Side-chain changes in a minibinder for the copper chaperone PCu(A)C

Our target is the copper chaperone PCu(A)C from Parvularcula, possibly a single domain of it: MTLTYRIAKPMALCALLLAACGEAEVSSPAAAPLGSVGEAGAAIRVLDGRVRPMADGVSGTAGYLRITSDQDDAVISARSPLFKAVEVHEMKEADGVMRMRPVPRLPLPAGETVSLEPEGTHLMLIGADESLREGDSVPVTLTFESGQSLTLTLPVEEGR

We start from this 74-residue minibinder: DDEDFVEFYFDLFEDIYEIYKKNPSASELLAKIAKQMLITLEKYGGKVLSEEEYKELRDEFIFLYFYLKEKIKR

A model of the two together, with the target as the first chain:
Amino acid sequence: MTLTYRIAKPMALCALLLAACGEAEVSSPAAAPLGSVGEAGAAIRVLDGRVRPMADGVSGTAGYLRITSDQDDAVISARSPLFKAVEVHEMKEADGVMRMRPVPRLPLPAGETVSLEPEGTHLMLIGADESLREGDSVPVTLTFESGQSLTLTLPVEEGR
Amino acid sequence: DDEDFVEFYFDLFEDIYEIYKKNPSASELLAKIAKQMLITLEKYGGKVLSEEEYKELRDEFIFLYFYLKEKIKR
Repeated sequence: MTLTYRIAKPMALCALLLAACGEAEVSSPAAAPLGSVGEAGAAIRVLDGRVRPMADGVSGTAGYLRITSDQDDAVISARSPLFKAVEVHEMKEADGVMRMRPVPRLPLPAGETVSLEPEGTHLMLIGADESLREGDSVPVTLTFESGQSLTLTLPVEEGR
Repeated sequence: DDEDFVEFYFDLFEDIYEIYKKNPSASELLAKIAKQMLITLEKYGGKVLSEEEYKELRDEFIFLYFYLKEKIKR
């Protein structure tokens, strides 16, 4: 019985989620986005995100986030006072070789969640003056092609 | 010289990625290797590499290290 539903083998138990849907949302707006800018219908929201702790002796790290925009837009720059540079990068395969390359313009198609993830597009946070440990926070400011700007506080987390 | 250093790092990046693809359970060991290459690069890379070469290798191995660390989480 563990076949197509890794989750629910049962039947109606899952179907009776009744309550979960409404109550969870109401009782826990702690699921608010990490940050947002703009009015409804033209908002940009970062749903979640994190930065990885830096290894001793290394002055850079990676960051991940999920972002959505009500209208077509793009991330065109990123910065943090804790780093000399923050860049959007992606892995690309060329001729069977995996290479990382900068993404100077990251499109945000209207209504779609764009995910920066370990296996794809990601933030590179480079040239830190101090080490970062789990539990710390990193301010990151994103600038958008629309002219909007959003400052986030990303938690430093070991991994997920 | 710097060409040998750069080539070694690129070859190692490819080797680690290929080994991981064939043996995903080795991700923890491979992440430790990638971390050591970053530490070595931070200590000695500036002595033998141009700024551009150093930045490229650093950024690639930062990605590789954290990519592999995500694979050992359970």

Every structure and binding effect here is a computed prediction, and nothing has been measured.

The site spans strands and loops of the target. It offers a methionine-rich patch (M91, M98, M100, M124), a stretch of mostly small residues from A55 to A62, and the arginines R50, R52 and R99. The binder's third helix supplies most of the contacts. We compare each candidate with the incumbent, the best design so far, and every substitution is in the binder.

Candidate 1. We begin with E42M/E70Q. E42, in helix 2, lies against target V58 and hydrogen-bonds to the S59 backbone, while E70, in helix 3, forms salt bridges with target R50 and R52. Predicted affinity is about unchanged, so the starting design stays. M42 rests on V58 and S59, and Q70 hydrogen-bonds to R52, perhaps offsetting the lost bonds.

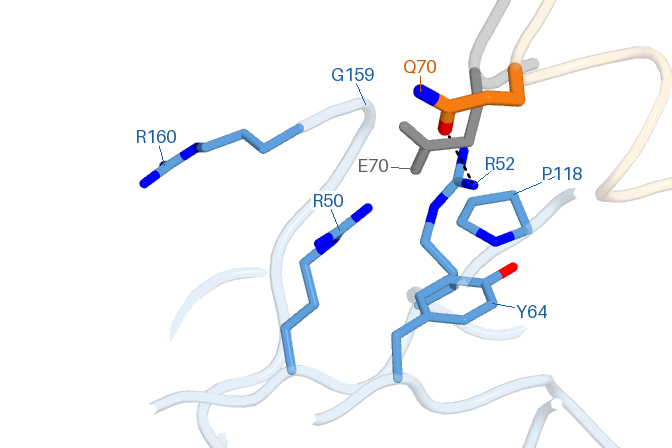
E70Q near target R50, R52 and P118, with the old side chain gray, the new one orange and target residues blue. In every panel, a dashed line is a polar contact in that particular model; the text counts only contacts that most of the models share.

Candidate 2. F10Y adds a hydroxyl to a helix 1 ring that leans on target R99. The score hardly moves, and we keep F10. The tyrosine has no lasting contact with the target, suggesting that the original one matters little.

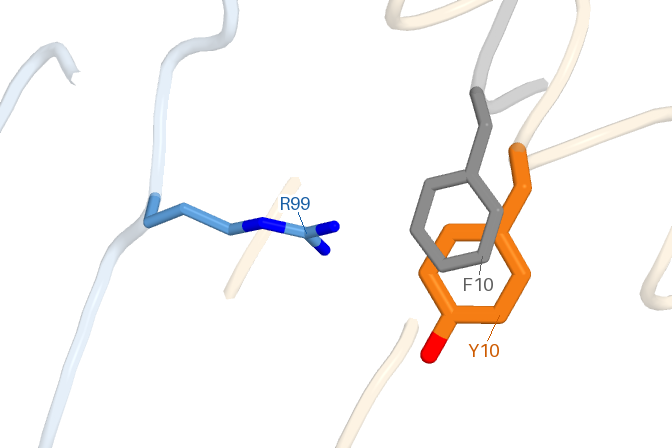
F10Y beside target R99.

Candidate 3. Y67F removes the hydroxyl from a helix 3 ring lying against target E119. This is expected neither to help nor to hurt, and is set aside. Phenylalanine keeps that contact, so the ring seems sufficient. New helix 1 contacts with target E93 and M98 bring no evident benefit.

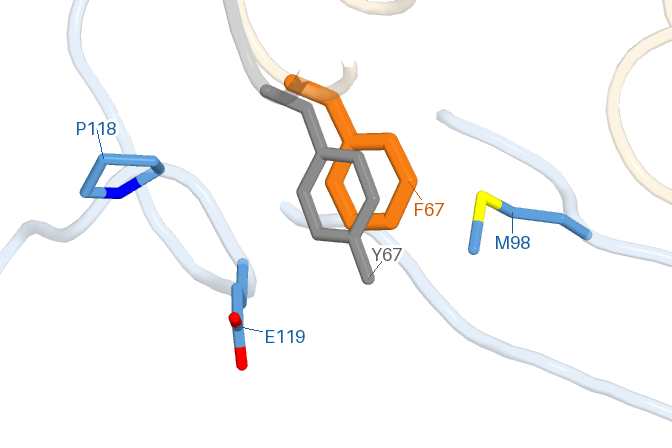
Y67F with target M98, P118 and E119.

Candidate 4. L38V shortens a helix 2 side chain touching target V58. The candidate is predicted to bind about as well, and the incumbent stands. Valine still reaches V58, so either hydrophobic residue appears to serve.

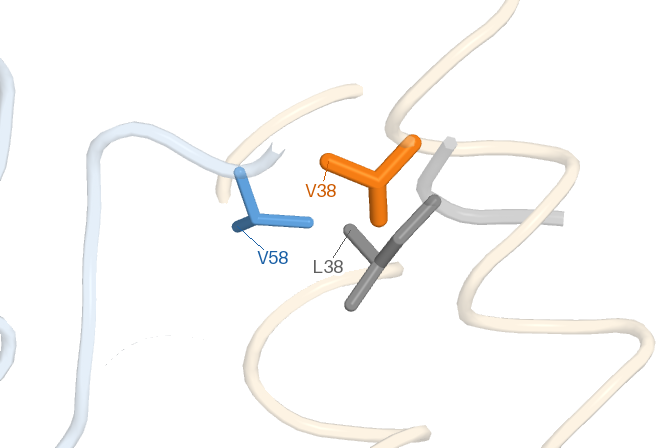
L38V beside target V58.

Candidate 5. K73A trims a lysine in the binder's tail that has no persistent target contact. The two designs are level by the score, and K73 stays. Alanine makes no steady contact either, as fits a position outside the interface.

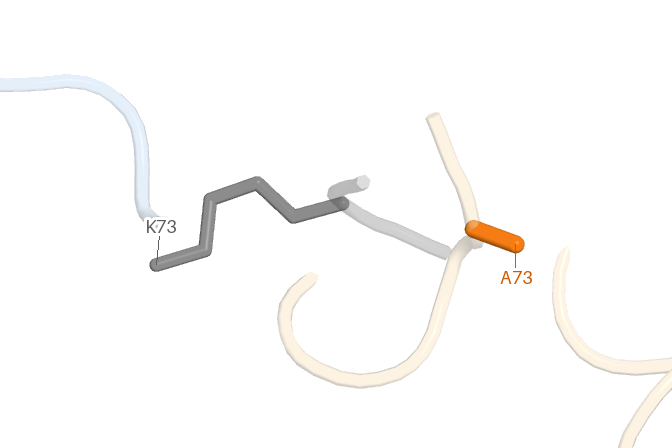
K73A, with the old binder laid onto the new pose and no target residue close enough to draw.

Candidate 6. D59N/F63W changes two helix 3 positions. D59 sits near the like-charged target E87, and F63 nestles against target M91, M100 and H122. Predicted affinity is higher, and this becomes the incumbent. N59 now touches M124. W63 keeps the old ring's partners, reaches M98 and hydrogen-bonds to the P118 backbone. Relief of repulsion and a larger ring with an NH donor are both plausible reasons, and we cannot separate them.

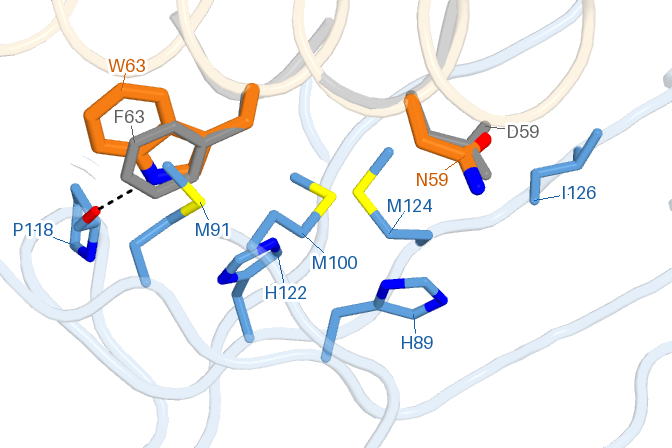
D59N/F63W among target M91, M100, P118, H122 and M124.

Candidate 7. Y65M replaces a helix 3 ring resting on target A55. Predicted binding is much the same, so we retain Y65. Methionine only brushes A55, which suggests that close packing here contributes little.

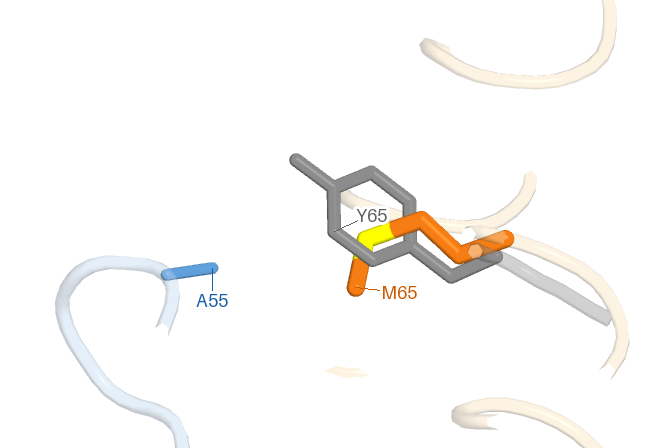
Y65M beside target A55.

Candidate 8. In E18F/E70K, we change a helix 1 glutamate that grazes target G96 and the glutamate paired with target R50 and R52. The candidate is inferior by the score and is dropped. F18 settles against G96, while K70 touches P118 and E119 without either salt bridge. Neutral glutamine was tolerated at 70 in candidate 1, so positive charge near the arginines is a likely culprit, although F18 may share the blame.

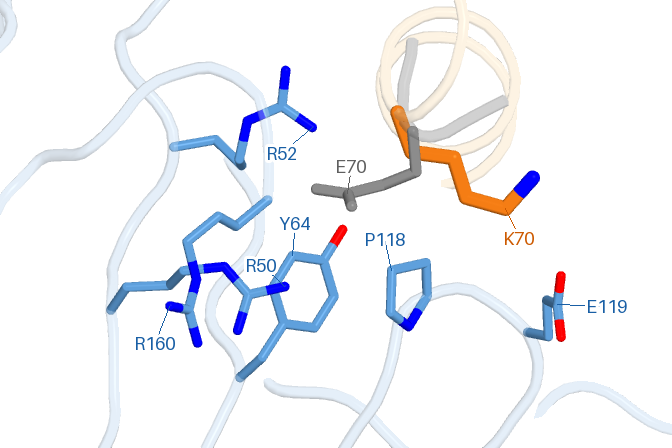
E70K near target R50, R52, P118 and E119.

Candidate 9. E18I changes only that glutamate at the edge of target G96. It makes no appreciable difference to predicted affinity, and the incumbent holds. Isoleucine finds no regular partner, so this position seems peripheral.

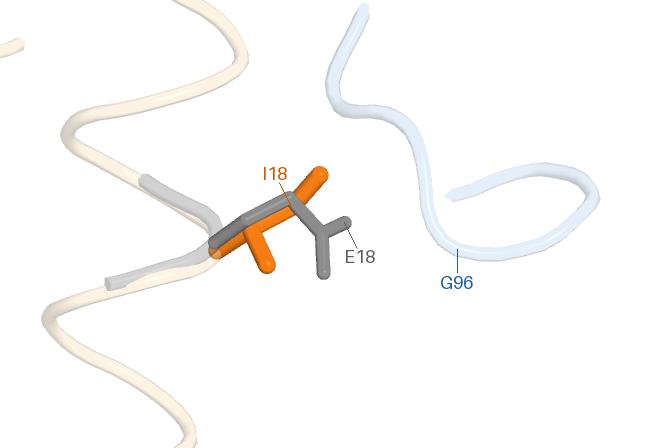
E18I near target G96.

Candidate 10. F66Y adds a hydroxyl to a helix 3 ring bedded against target R52, P53, T61 and A62. The candidate is predicted to bind better, and we carry it forward. Tyrosine keeps most of that packing and hydrogen-bonds to the backbone of P53, A55 and G60. With only one substitution, the credit belongs to Y66, probably because its hydroxyl reaches exposed backbone that phenylalanine cannot bond to.

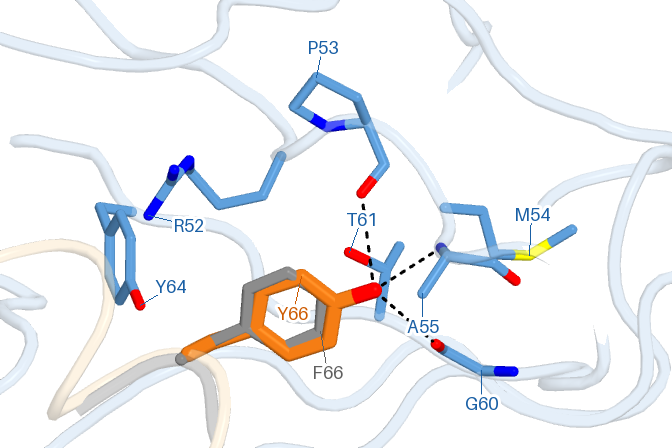
F66Y with target R52, P53, A55, G60 and T61.

Candidate 11. F13K/K35D alters F13 in helix 1, now lying against target M98, and K35 in helix 2, which touches target A55. Predicted affinity is far lower, and we discard the pair. The binder has no reliable placement, so we cannot read new contacts. Lysine may be a poor partner for methionine, or the charge reversal at 35 may be disruptive.

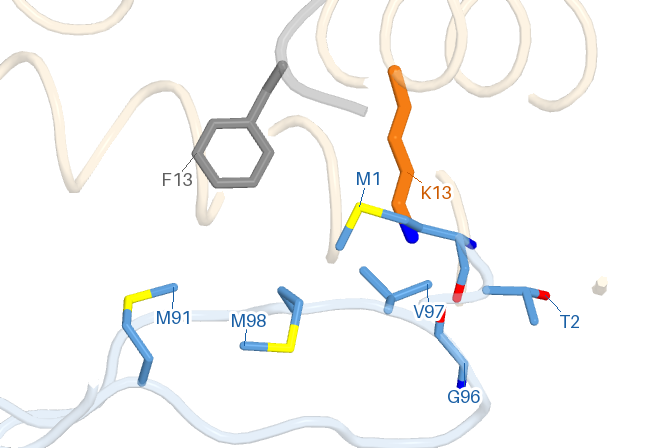
F13K near target M91, V97 and M98, with the variant laid onto the earlier design's pose.

Candidate 12. Next comes I39W/W63L. I39, in helix 2, contacts target G57, while W63 sits in the methionine patch and bonds to the target's P118 backbone. These substitutions are expected to hurt greatly, and neither is kept. The modelled arrangement is again too uncertain to interpret. Leucine lacks the broad ring and its donor, and tryptophan at 39 may crowd the target loop; either could be responsible.

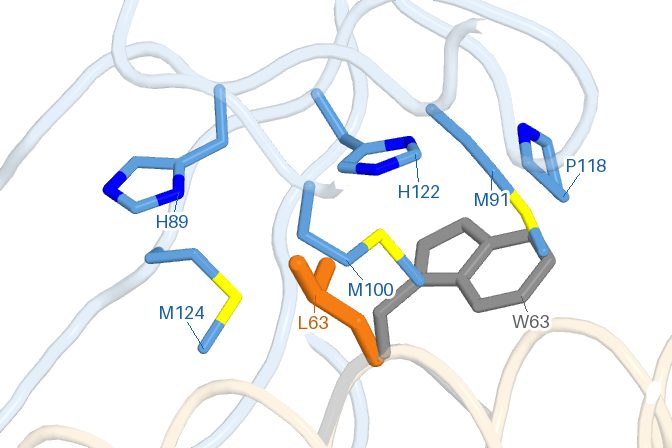
W63L among target M91, M100, P118, H122 and M124.

Candidate 13. R74Q neutralizes the side chain of the binder's C-terminal residue, which skims target G159 and R160. The score is essentially the same, and R74 remains. Glutamine makes no sustained contact, again suggesting that the tail matters little.

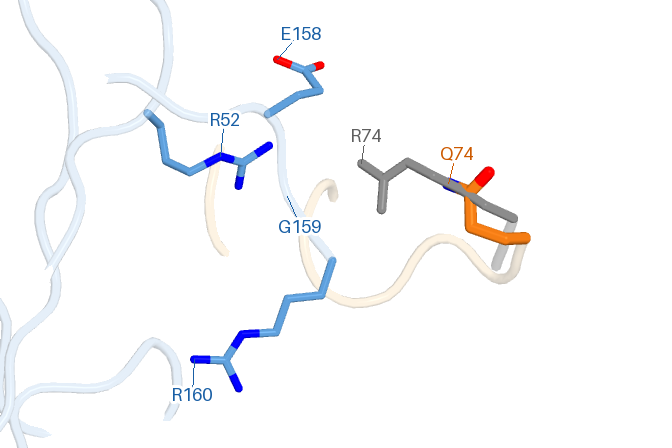
R74Q near target E158, G159 and R160.

Candidate 14. E18N/E60Y replaces two glutamates. In the incumbent, E18 has no stable partner, and E60, in helix 3, only grazes target R99 and M100, though it originally formed a salt bridge with R99. This candidate is superior by the score and takes over. N18 just brushes G96, whereas Y60 lies against M91, R99 and M100 and hydrogen-bonds to the M100 backbone. These contacts make tyrosine the likelier cause, but it is not tested alone.

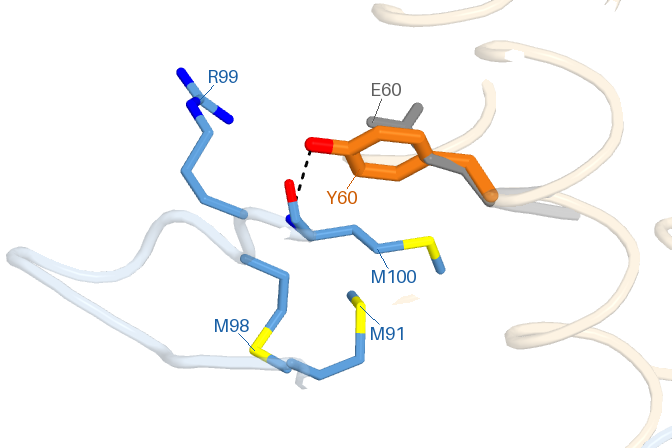
E60Y with target M91, M98, R99 and M100.

Candidate 15. I62Q puts a polar side chain in helix 3, where isoleucine meets target G60, T61 and M124. The substitution is expected to help, giving us a new incumbent. Glutamine gives up the M124 contact but hydrogen-bonds to the backbone of T61 and L125. An amide can both donate and accept, which probably suits these strand edges better than hydrocarbon does. The gain comes despite losing Y66's bond to P53 and the salt bridge from binder K69 to target E158.

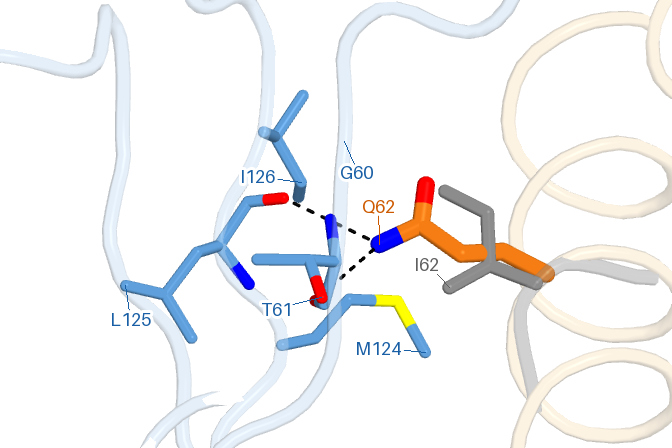
I62Q with target G60, T61, M124 and L125.

Candidate 16. F13Y/K69E changes the ring on target M98 and a helix 3 lysine near the like-charged target R52. Predicted affinity holds about level, and the incumbent remains. Y13 hydrogen-bonds to the M98 backbone, and E69 pairs with R52 but lies near the acidic E158. The charge effects may cancel; the contacts do not explain why the new hydrogen bond brings no gain.

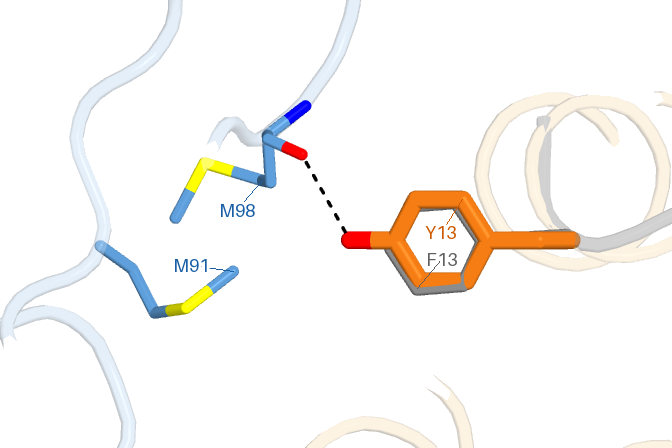
F13Y beside target M91 and M98.

The best design overall is candidate 15, carrying E18N/D59N/E60Y/I62Q/F63W/F66Y: DDEDFVEFYFDLFEDIYNIYKKNPSASELLAKIAKQMLITLEKYGGKVLSEEEYKELRNYFQWLYYYLKEKIKR

It is predicted to bind far better than the starting design, with a confidently modelled interface.

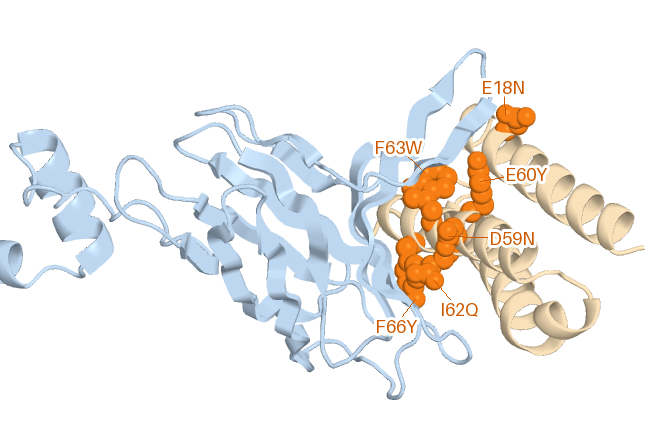
The final complex, with the target pale blue, the binder pale orange and side chains that differ from the start as orange spheres.

So what does this target want? The predictions favor helix 3 side chains that combine packing with hydrogen bonds to the target's backbone. The clearest cases are tyrosine at binder position 66, reaching target A55 and G60, and glutamine at 62, reaching T61 and L125. They also favor tryptophan at 63 and tyrosine at 60 against the methionines, with neutral asparagine at 59, although each arrives in a pair of substitutions.

Around that core, the predictions support an aromatic ring at binder position 13 against target M98, and glutamate or glutamine at 70 facing the arginines. They argue against lysine at 70, leucine at 63, tryptophan at 39, lysine at 13 and aspartate at 35, all likewise judged only in pairs. The single substitutions tried at 10, 18, 38, 65, 67 and in the tail leave predicted binding about where it was.